User: The target is RutF, an NADH-FMN oxidoreductase of the flavin reductase (DIM6/NTAB) family, from Balneolaceae.

Its sequence: MEHSVCISRADIDDMDRVHRLKLINGLSGFKSANLIGTGSKEDGENLAVFSSFIHLGSDPPLLGCILRPNTVPRHTWNNIKSEGWYTVNHINEDIYEQAHQTSGKYHKEISEFDVSDLTPWYSKKCTAPYVNESRINIGLKPIEKHMIEANQTMLLVGSIQEVWLNRSFIDTDGFLDIEKAGTVAVSGLDGYHSTSLLDKLDYVRVENEKSREEKE

The starting nanobody: EVQLLESGGGLVQAGDSLRLSCAASGRTDSIILMGWFRQAPGKEREFVAAISRSRDSTYYADSVKGRFTISRDNAKNTVYLQMNSLKPEDTAIYYCAALAFKYDPSGRLEGPLLYWGQGTQVTVSS

Folding the sequences together gives this model.
């Protein structure tokens, strides 16, 4: 049955911790689902699930993400800083259960690649591990970091250096069909979703039949 | 499930060597990692060493690097901890541990579970 409620800030503050967590993490909608590869072959390989990646621009090609001190393995930022590289690997419908295991609390010396039984690989340029079972892999260099004072989180800006994918995922018009790659989405902290494309819509143009300045 | 049986503990003098064994039985195909923790009197249980099932990855606590070596025999589902140059501070109960995936009756992955052996005493006299 349909009914409307208002959940005020005061109501949120009074919520049970688990209920508040689930509600608030669900409000941002469907989120990207990625594995971040950090470290190196020589210094230890780390892997963590991230759902905070955002598009920051195509020229220059930038991705952002939020690093939280209590939910990101503390080695992630140190490895990114020391190596100067990290990878972003799409989680797909075949590996999301294995990827989810990287969020467990394991001893700091143990690589999440072993815990998840996922396979690292390296390109010629990138010193950080890619995930072999992922079908779209992105190599990044960190270029900016911004502290968010409200909750002491960090926005990391990454410059895209290389992308590895099967060419068949790119349509003839340049559209990247991540659904063909089996890329999944996350809602909340633990809801994994396949997707179904509704439509690809034309660029919206506003025409003015009376404008003299817009004449051919 | 997974059961773990340790052996090889005992009393030795400082500088001696000792080899611990841990045999796994039950659902051993679900094991991701096997290894050792130790607990000295009045202290928290601490990580010692681990070895992965699918990779030749070995992991060591800083306090034992260079002195302890973990290895495995896949045919026997057994891991070994070779402990060299033992010190009095290595005195502890040593627990075998296995991290294994657990699956429900329908075959769905429920996540990893940490299984423990009963422990074996290692005492290093000065």
């Amino acid at each position: 049955m349909e009914h409307s409620v208002c959940i005020s800030r005061a109501d949120i503050d009074d919520m049970d911790r688990v209920h508040r967590l689930k509600l608030i993490n669900g409000l941002s909608g469907f989120k990207s689902a990625n594995l971040i590869g950090t470290g190196s072959k020589e210094d230890g390989e780390n892997l963590a699930v991230f759902s905070s990646f955002i598009h920051l621009g195509s020229d220059p090609p930038l991705l952002g993400c939020i690093l939280r001190p209590n939910t990101v393995p503390r080695h992630t930022w140190n490895n990114i800083k020391s190596e100067g590289w990290y990878t972003v690997n799409h989680i797909n419908e075949d590996i999301y259960e294995q990827a989810h295991q990287t969020s467990g609390k394991y001893h700091k010396e143990i690589s999440e690649f072993d815990v998840s039984d996922l396979t690292p690989w390296y390109s010629k340029k990138c010193t950080a591990p890619y995930v072999n079972e992922s079908r779209i892999n992105i190599g990044l260099k960190p270029i900016e970091k911004h502290m968010i004072e409200a909750n002491q989180t960090m926005l990391l800006v990454g410059s895209i250096q290389e992308v590895w994918l099967n060419r068949s995922f790119i349509d003839t018009d340049g559209f990247l069909d991540i659904e063909k790659a089996g890329t999944v989405a996350v809602s909340g902290l633990d809801g994994y979703h396949s997707t179904s494309l509704l439509d690809k819509l034309d660029y919206v143009r506003v025409e003015n039949e009376k404008s003299r300045e817009e004449k051919e | 499930e997974v059961q773990l049986l340790e052996s090889g503990g005992g009393l030795v003098q400082a500088g001696d060597s000792l080899r611990l064994s841990c045999a796994a039985s039950g659902r051993t195909d679900s094991i991701i990692l096997m290894g050792w923790f130790r607990q000295a009197p009045g202290k928290e249980r601490e990580f010692v060493a681990a070895i992965s099932r699918s990779r030749d990855s070995t992991y060591y606590a800083d306090s034992v690097k260079g002195r302890f070596t973990i290895s495995r025999d896949n045919a026997k589902n057994t891991v070994y901890l070779q402990m060299n140059s033992l010190k009095p501070e290595d005195t502890a109960i040593y627990y075998c541990a296995a991290l294994a995936f657990k699956y429900d009756p329908s075959g769905r992955l429920e996540g990893p579970l940490l299984y423990w052996g009963q422990g074996t005493q290692v005492t290093v006299s000065s």

What is the site like?

Expert: It spans helices and loops from target Glu97 to Pro120, plus Glu45 on a strand. The starting nanobody has no reliably predicted placement. All structures and binding effects here come from computation, not laboratory measurement.

User: What do Y59E in CDR2 and G111V in CDR3 do?

Expert: Predicted affinity falls. One mutation trades a ring for an acid and the other restricts a flexible backbone, but neither design docks convincingly, so contacts cannot explain it. The start remains the baseline, the best design so far.

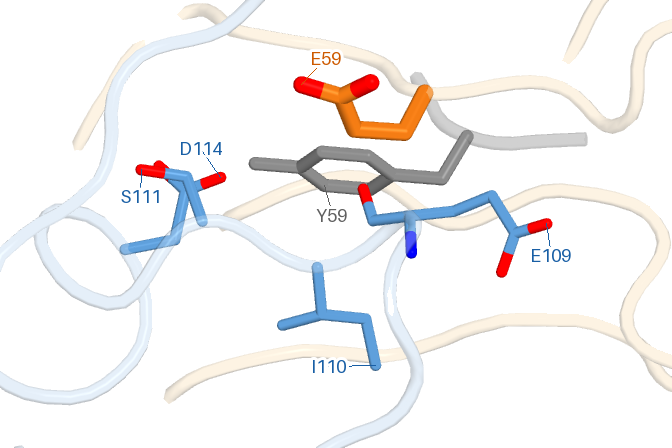
Y59E with target Glu109, Ile110, Ser111 and Asp114, showing the old side chain in gray, the new in orange and target residues in blue. Here and below, any dashes link polar atoms that lie close in one sampled model; the description keeps to bonds found in a majority of the models.

User: And S54V in CDR2 with R108L in CDR3?

Expert: This design is disfavored by the calculation. Two polar side chains become hydrophobic, and the placement stays too uncertain to suggest a reason.

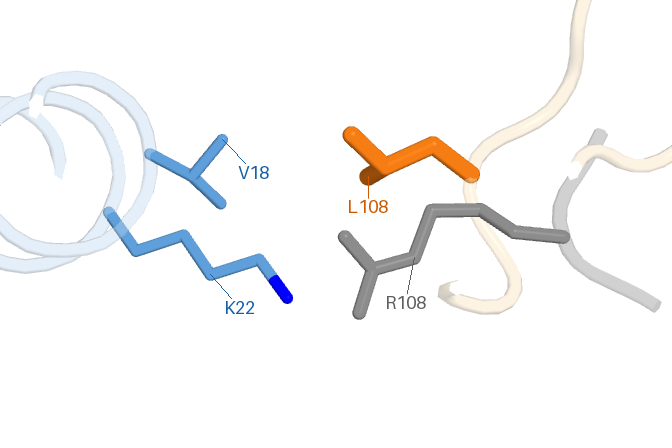
R108L with target Val18 and Lys22, the old binder laid onto the new pose.

User: What about S52A in CDR2 and F101T in CDR3?

Expert: Predicted affinity is essentially unchanged, so the baseline stays. Binder Ala52 now rests against target Asp114, while binder Thr101 finds no consistent partner.

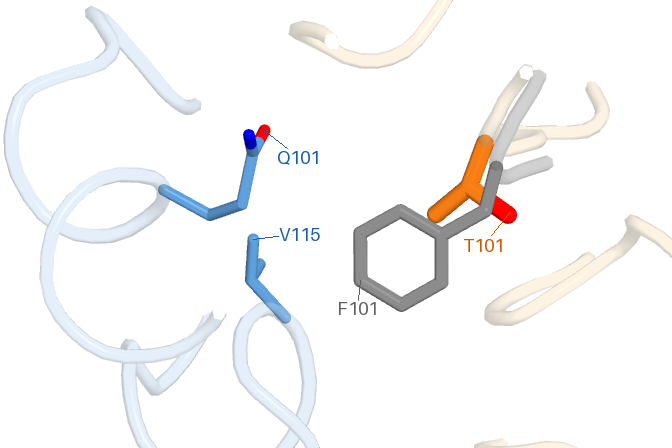
F101T with target Gln101 and Val115.

User: How do L33I in CDR1 and P112M in CDR3 fare?

Expert: The modelled interface improves, and this becomes the baseline. A defined pose appears, with binder Ile33 against target Asp114 and Val115, and binder Met112 against target Gln101 and Tyr106. Methionine offers more reach and backbone freedom than proline, which may help, but either mutation could be responsible.

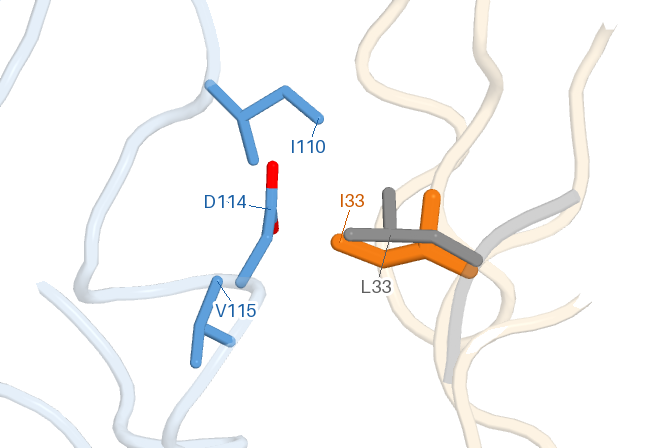
L33I with target Ile110, Asp114 and Val115.

User: What follows from I33K with L109M in CDR3?

Expert: Predicted affinity falls sharply, and the pose becomes uncertain. In the baseline, binder Leu109 lies against target Glu97, Gln98 and Gln101, with a backbone hydrogen bond to Glu97. Methionine may fit there less well, or binder Lys33 may bring an unwelcome charge beside target Val115.

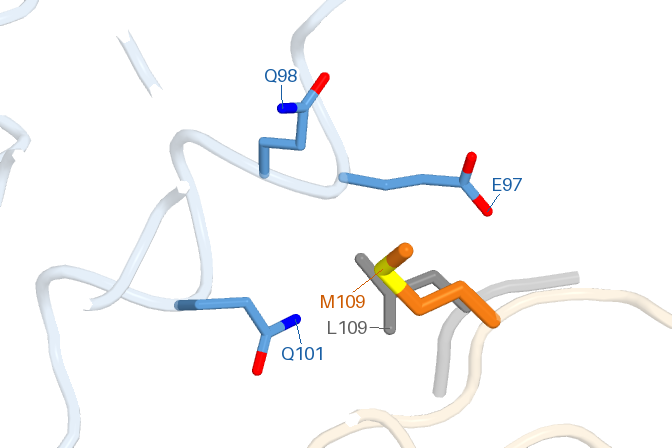
L109M with target Glu97, Gln98 and Gln101, the variant laid onto the earlier design's pose.

User: And R108S with G111A?

Expert: The design is predicted to bind much more weakly and has no dependable placement. Binder Arg108 forms a salt bridge with target Glu97 in the baseline, which serine cannot replace. Binder Gly111 only grazes target Gln101, though its flexibility could also matter.

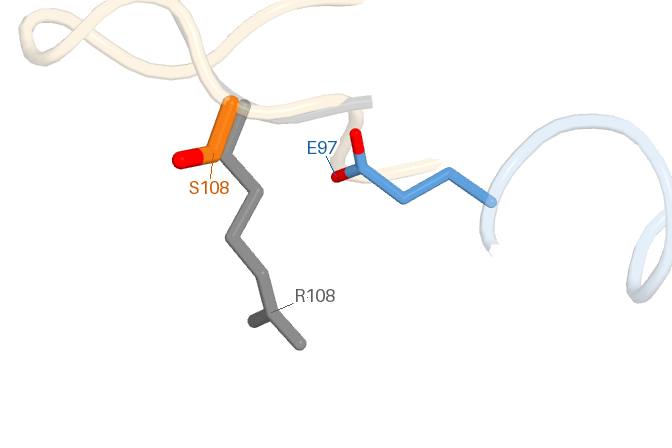
R108S with target Glu97.

User: What about R55W in CDR2 with L109K?

Expert: The calculation strongly disfavors them, and docking is again unresolved. Binder Arg55 pairs with target Asp114 and leans on Pro120, and tryptophan removes its charge. Lysine meanwhile replaces the leucine lying along the target helix. Either loss could be costly.

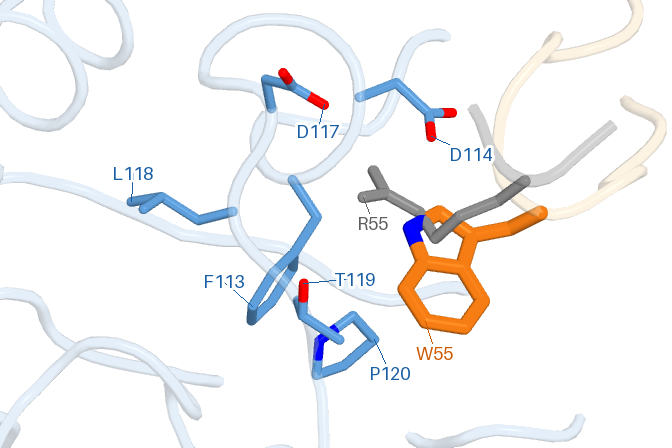
R55W with target Asp114, Asp117, Pro120 and nearby residues.

User: How does I32T in CDR1 do with L109I?

Expert: Predicted affinity rises greatly, and both mutations enter the baseline. Where binder Ile32 simply touches target Val115, Thr32 hydrogen-bonds to its backbone, a plausible benefit of the hydroxyl. Binder Ile109 keeps contact with target Glu97 and Gln101 but loses Gln98 and the backbone hydrogen bond.

Elsewhere, binder Leu99 gains target Val115 and binder Phe101 gains target Gln98 and Ser116, while binder Ser52 loses its hydrogen bond to target Asp114. CDR3 may be seated better, but the credit belongs to the pair.

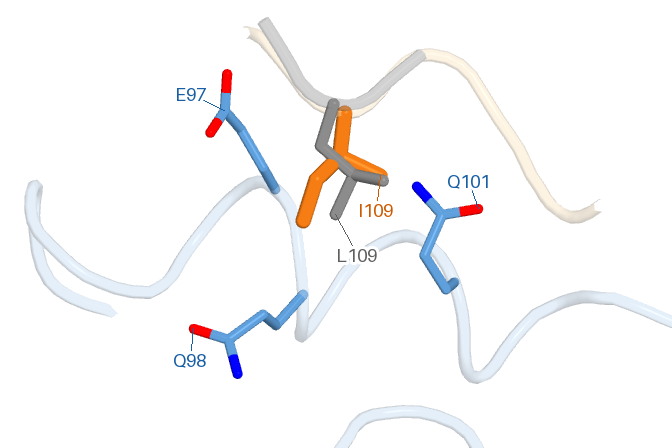
L109I with target Glu97, Gln98 and Gln101.

User: What do F101L and G111R do?

Expert: The modelled interface deteriorates badly. Binder Phe101 covers target Gln98, Gln101, Ser116 and Asp117, whereas leucine merely brushes Gln101. Binder Arg111, like the glycine, hardly reaches that glutamine. Losing the broad ring probably outweighs the contacts gained by binder Ile33 and Ile109, though the arginine may also hurt.

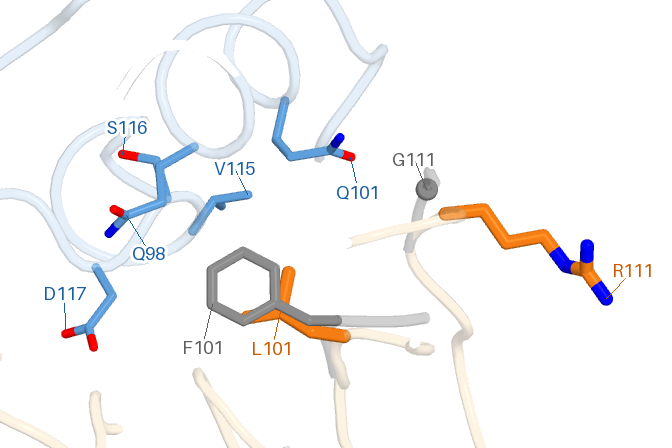
F101L and G111R with target Gln98, Gln101, Val115, Ser116 and Asp117.

User: And I33V with I109P?

Expert: They are expected to reduce affinity. Binder Val33 keeps target Asp114 but exchanges Val115 for Ile110. Binder Pro109 keeps target Glu97 but loses Gln101, and binder Tyr59 leaves target Ser111. The smaller side chains may fill the surface less completely.

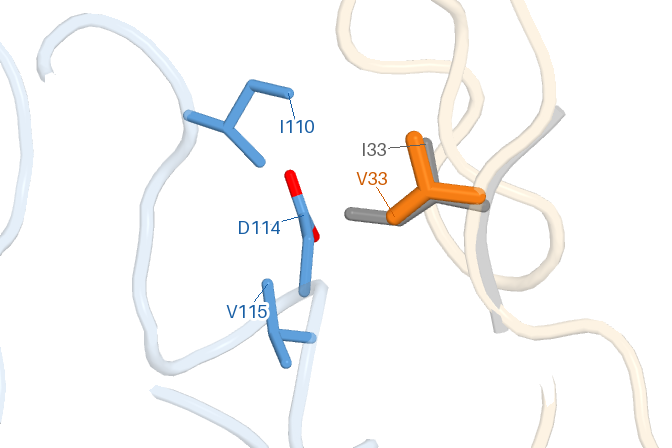
I33V with target Ile110, Asp114 and Val115.

User: What about A50L in CDR2 with L99V in CDR3?

Expert: Predicted affinity falls steeply. Binder Leu50 meets target Ile110 more fully than alanine does, but binder Val99 loses leucine's hold on target Tyr106 and Val115. Although binder Met112 picks up Val115, binder Ser57 loses its hydrogen bond to target Asp114, and binder Tyr59 leaves target Glu109 and Ile110. Valine may be too short, and the added bulk may displace CDR2.

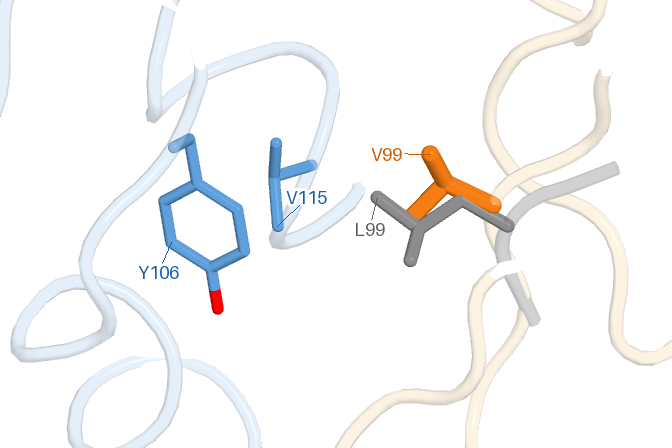
L99V with target Tyr106 and Val115.

User: How do D56G in CDR2 and Y103R in CDR3 fare?

Expert: This design is predicted to bind more tightly and becomes the baseline. Neither position touches the target consistently, before or after. Binder Ser52 regains its hydrogen bond to target Asp114, while binder Arg108 loses packing against target Glu97 but keeps the salt bridge. Direct contacts explain little, though both mutations make the binder more positive, which may suit this acidic site.

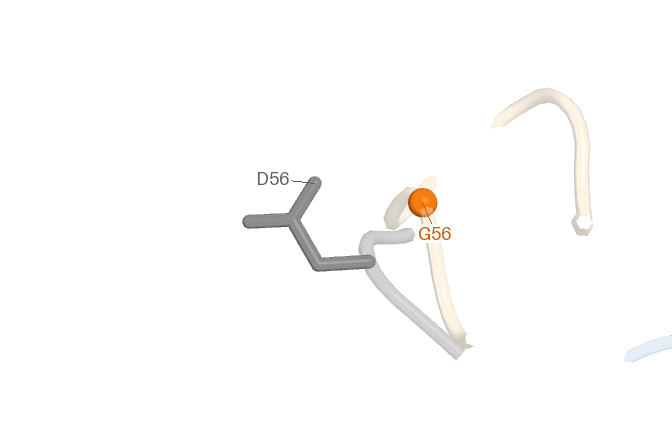
D56G, with no target residue close enough to be drawn.

User: What happens with L99R and G111N?

Expert: The modelled interface deteriorates. Binder Arg99 retains target Tyr106 but loses Val115, and Asn111 only skims target Gln101, as glycine does. Binder Ile33 shifts from target Asp114 and Val115 to Ile110, which binder Phe47 no longer touches. Positive charge may be poorly suited to this hydrophobic patch.

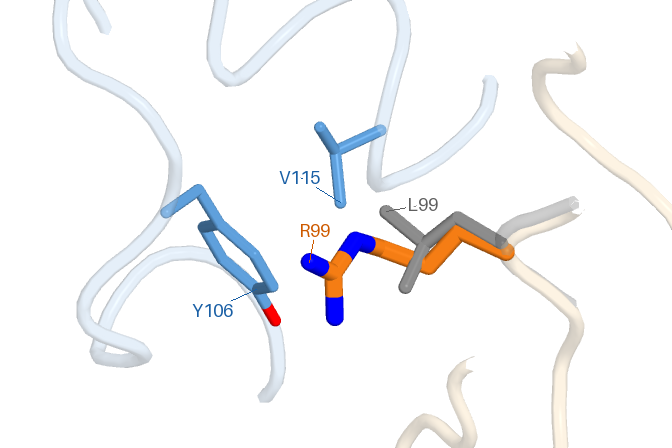
L99R with target Tyr106 and Val115.

User: And R55F with I109Y?

Expert: They are expected to reduce affinity greatly. Binder Phe55 lies against target Asp114, Asp117, Leu118 and Thr119, but forfeits arginine's salt bridges to Glu45 and Asp114. Binder Tyr109 adds a hydrogen bond to target Gln101 and loses Gln98. Binder Arg108's salt bridge also disappears, as does binder Phe47's contact with target Ile110. The new contacts apparently cannot make up for the lost charge pairs.

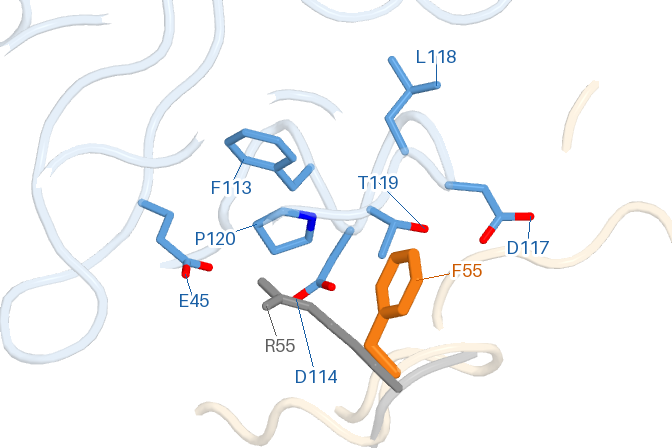
R55F with target Glu45, Asp114, Asp117, Leu118, Thr119 and nearby residues.

User: What about R55E with L99I?

Expert: The pair is heavily disfavored by the calculation. Binder Glu55 touches only target Thr119, and is probably repelled by the acids that arginine pairs with. Binder Ile99 keeps target Val115 but loses Tyr106, and binder Phe101 loses target Gln101, so side-chain branching may matter too.

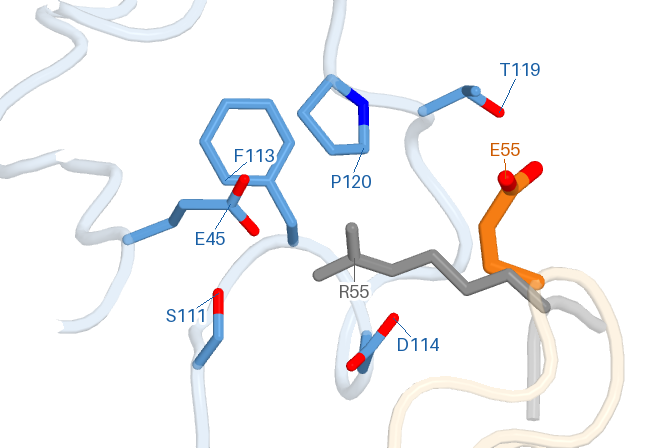
R55E with target Glu45, Asp114, Thr119, Pro120 and nearby residues.

User: What do S52G and Y59F do?

Expert: Predicted affinity holds about level, and the baseline stays. Both mutations remove a hydroxyl that hydrogen-bonds to target Asp114. Binder Gly52 scarcely reaches that residue, but binder Phe59 preserves the ring's contacts with target Glu109, Ile110, Ser111 and Asp114. Those hydrogen bonds therefore seem dispensable here.

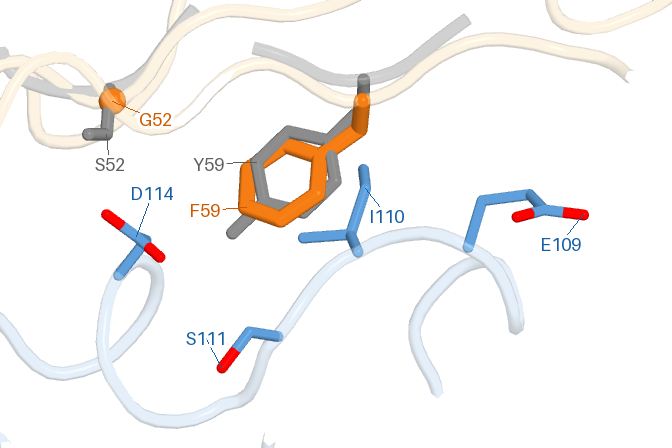
Y59F and S52G with target Glu109, Ile110, Ser111 and Asp114.

User: Which design is best overall?

Expert: The one carrying I32T, L33I, D56G, Y103R, L109I and P112M. It has a confidently modelled interface and is predicted to bind far more tightly than the start.

Its sequence: EVQLLESGGGLVQAGDSLRLSCAASGRTDSITIMGWFRQAPGKEREFVAAISRSRGSTYYADSVKGRFTISRDNAKNTVYLQMNSLKPEDTAIYYCAALAFKRDPSGRIEGMLLYWGQGTQVTVSS

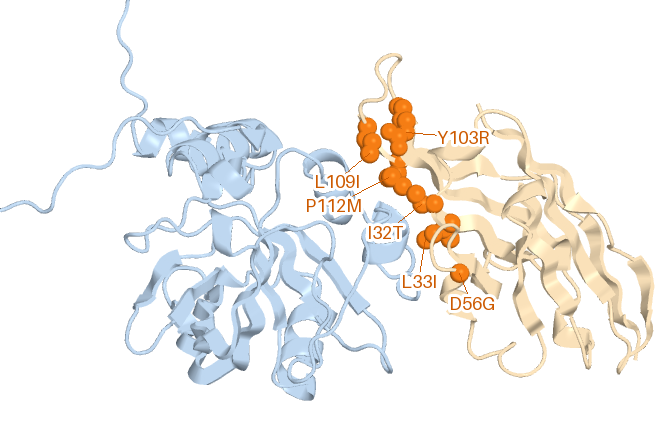
The whole final complex, with the target pale blue, the binder pale orange and side chains that differ from the start as orange spheres.

User: What does this target want from a binder?

Expert: The predictions favor hydrophobic packing flanked by positive charge, although paired mutations make each position's role an inference. Binder Ile33, Leu99 and Met112 supply aliphatic side chains around target Val115, the latter two also reaching Tyr106. Binder Phe101 and Ile109 set a ring and a branched chain against target Gln98 and Gln101. The rings of binder Tyr59 and framework Phe47 cover target Glu109 and Ile110.

Among polar contacts, the calculations favor binder Arg55 opposite target Glu45 and Asp114, binder Arg108 opposite target Glu97, and binder Thr32 at the backbone of target Val115. Binder Ser54 and Ser57 add hydrogen bonds to target Asp117 and Asp114, respectively.

The predictions argue against removing either arginine, shrinking binder Phe101, or putting shorter or charged side chains at binder positions 33, 99 and 109. Every design replacing binder Gly111 is also disfavored, so glycine is the safer choice there despite its minimal contact.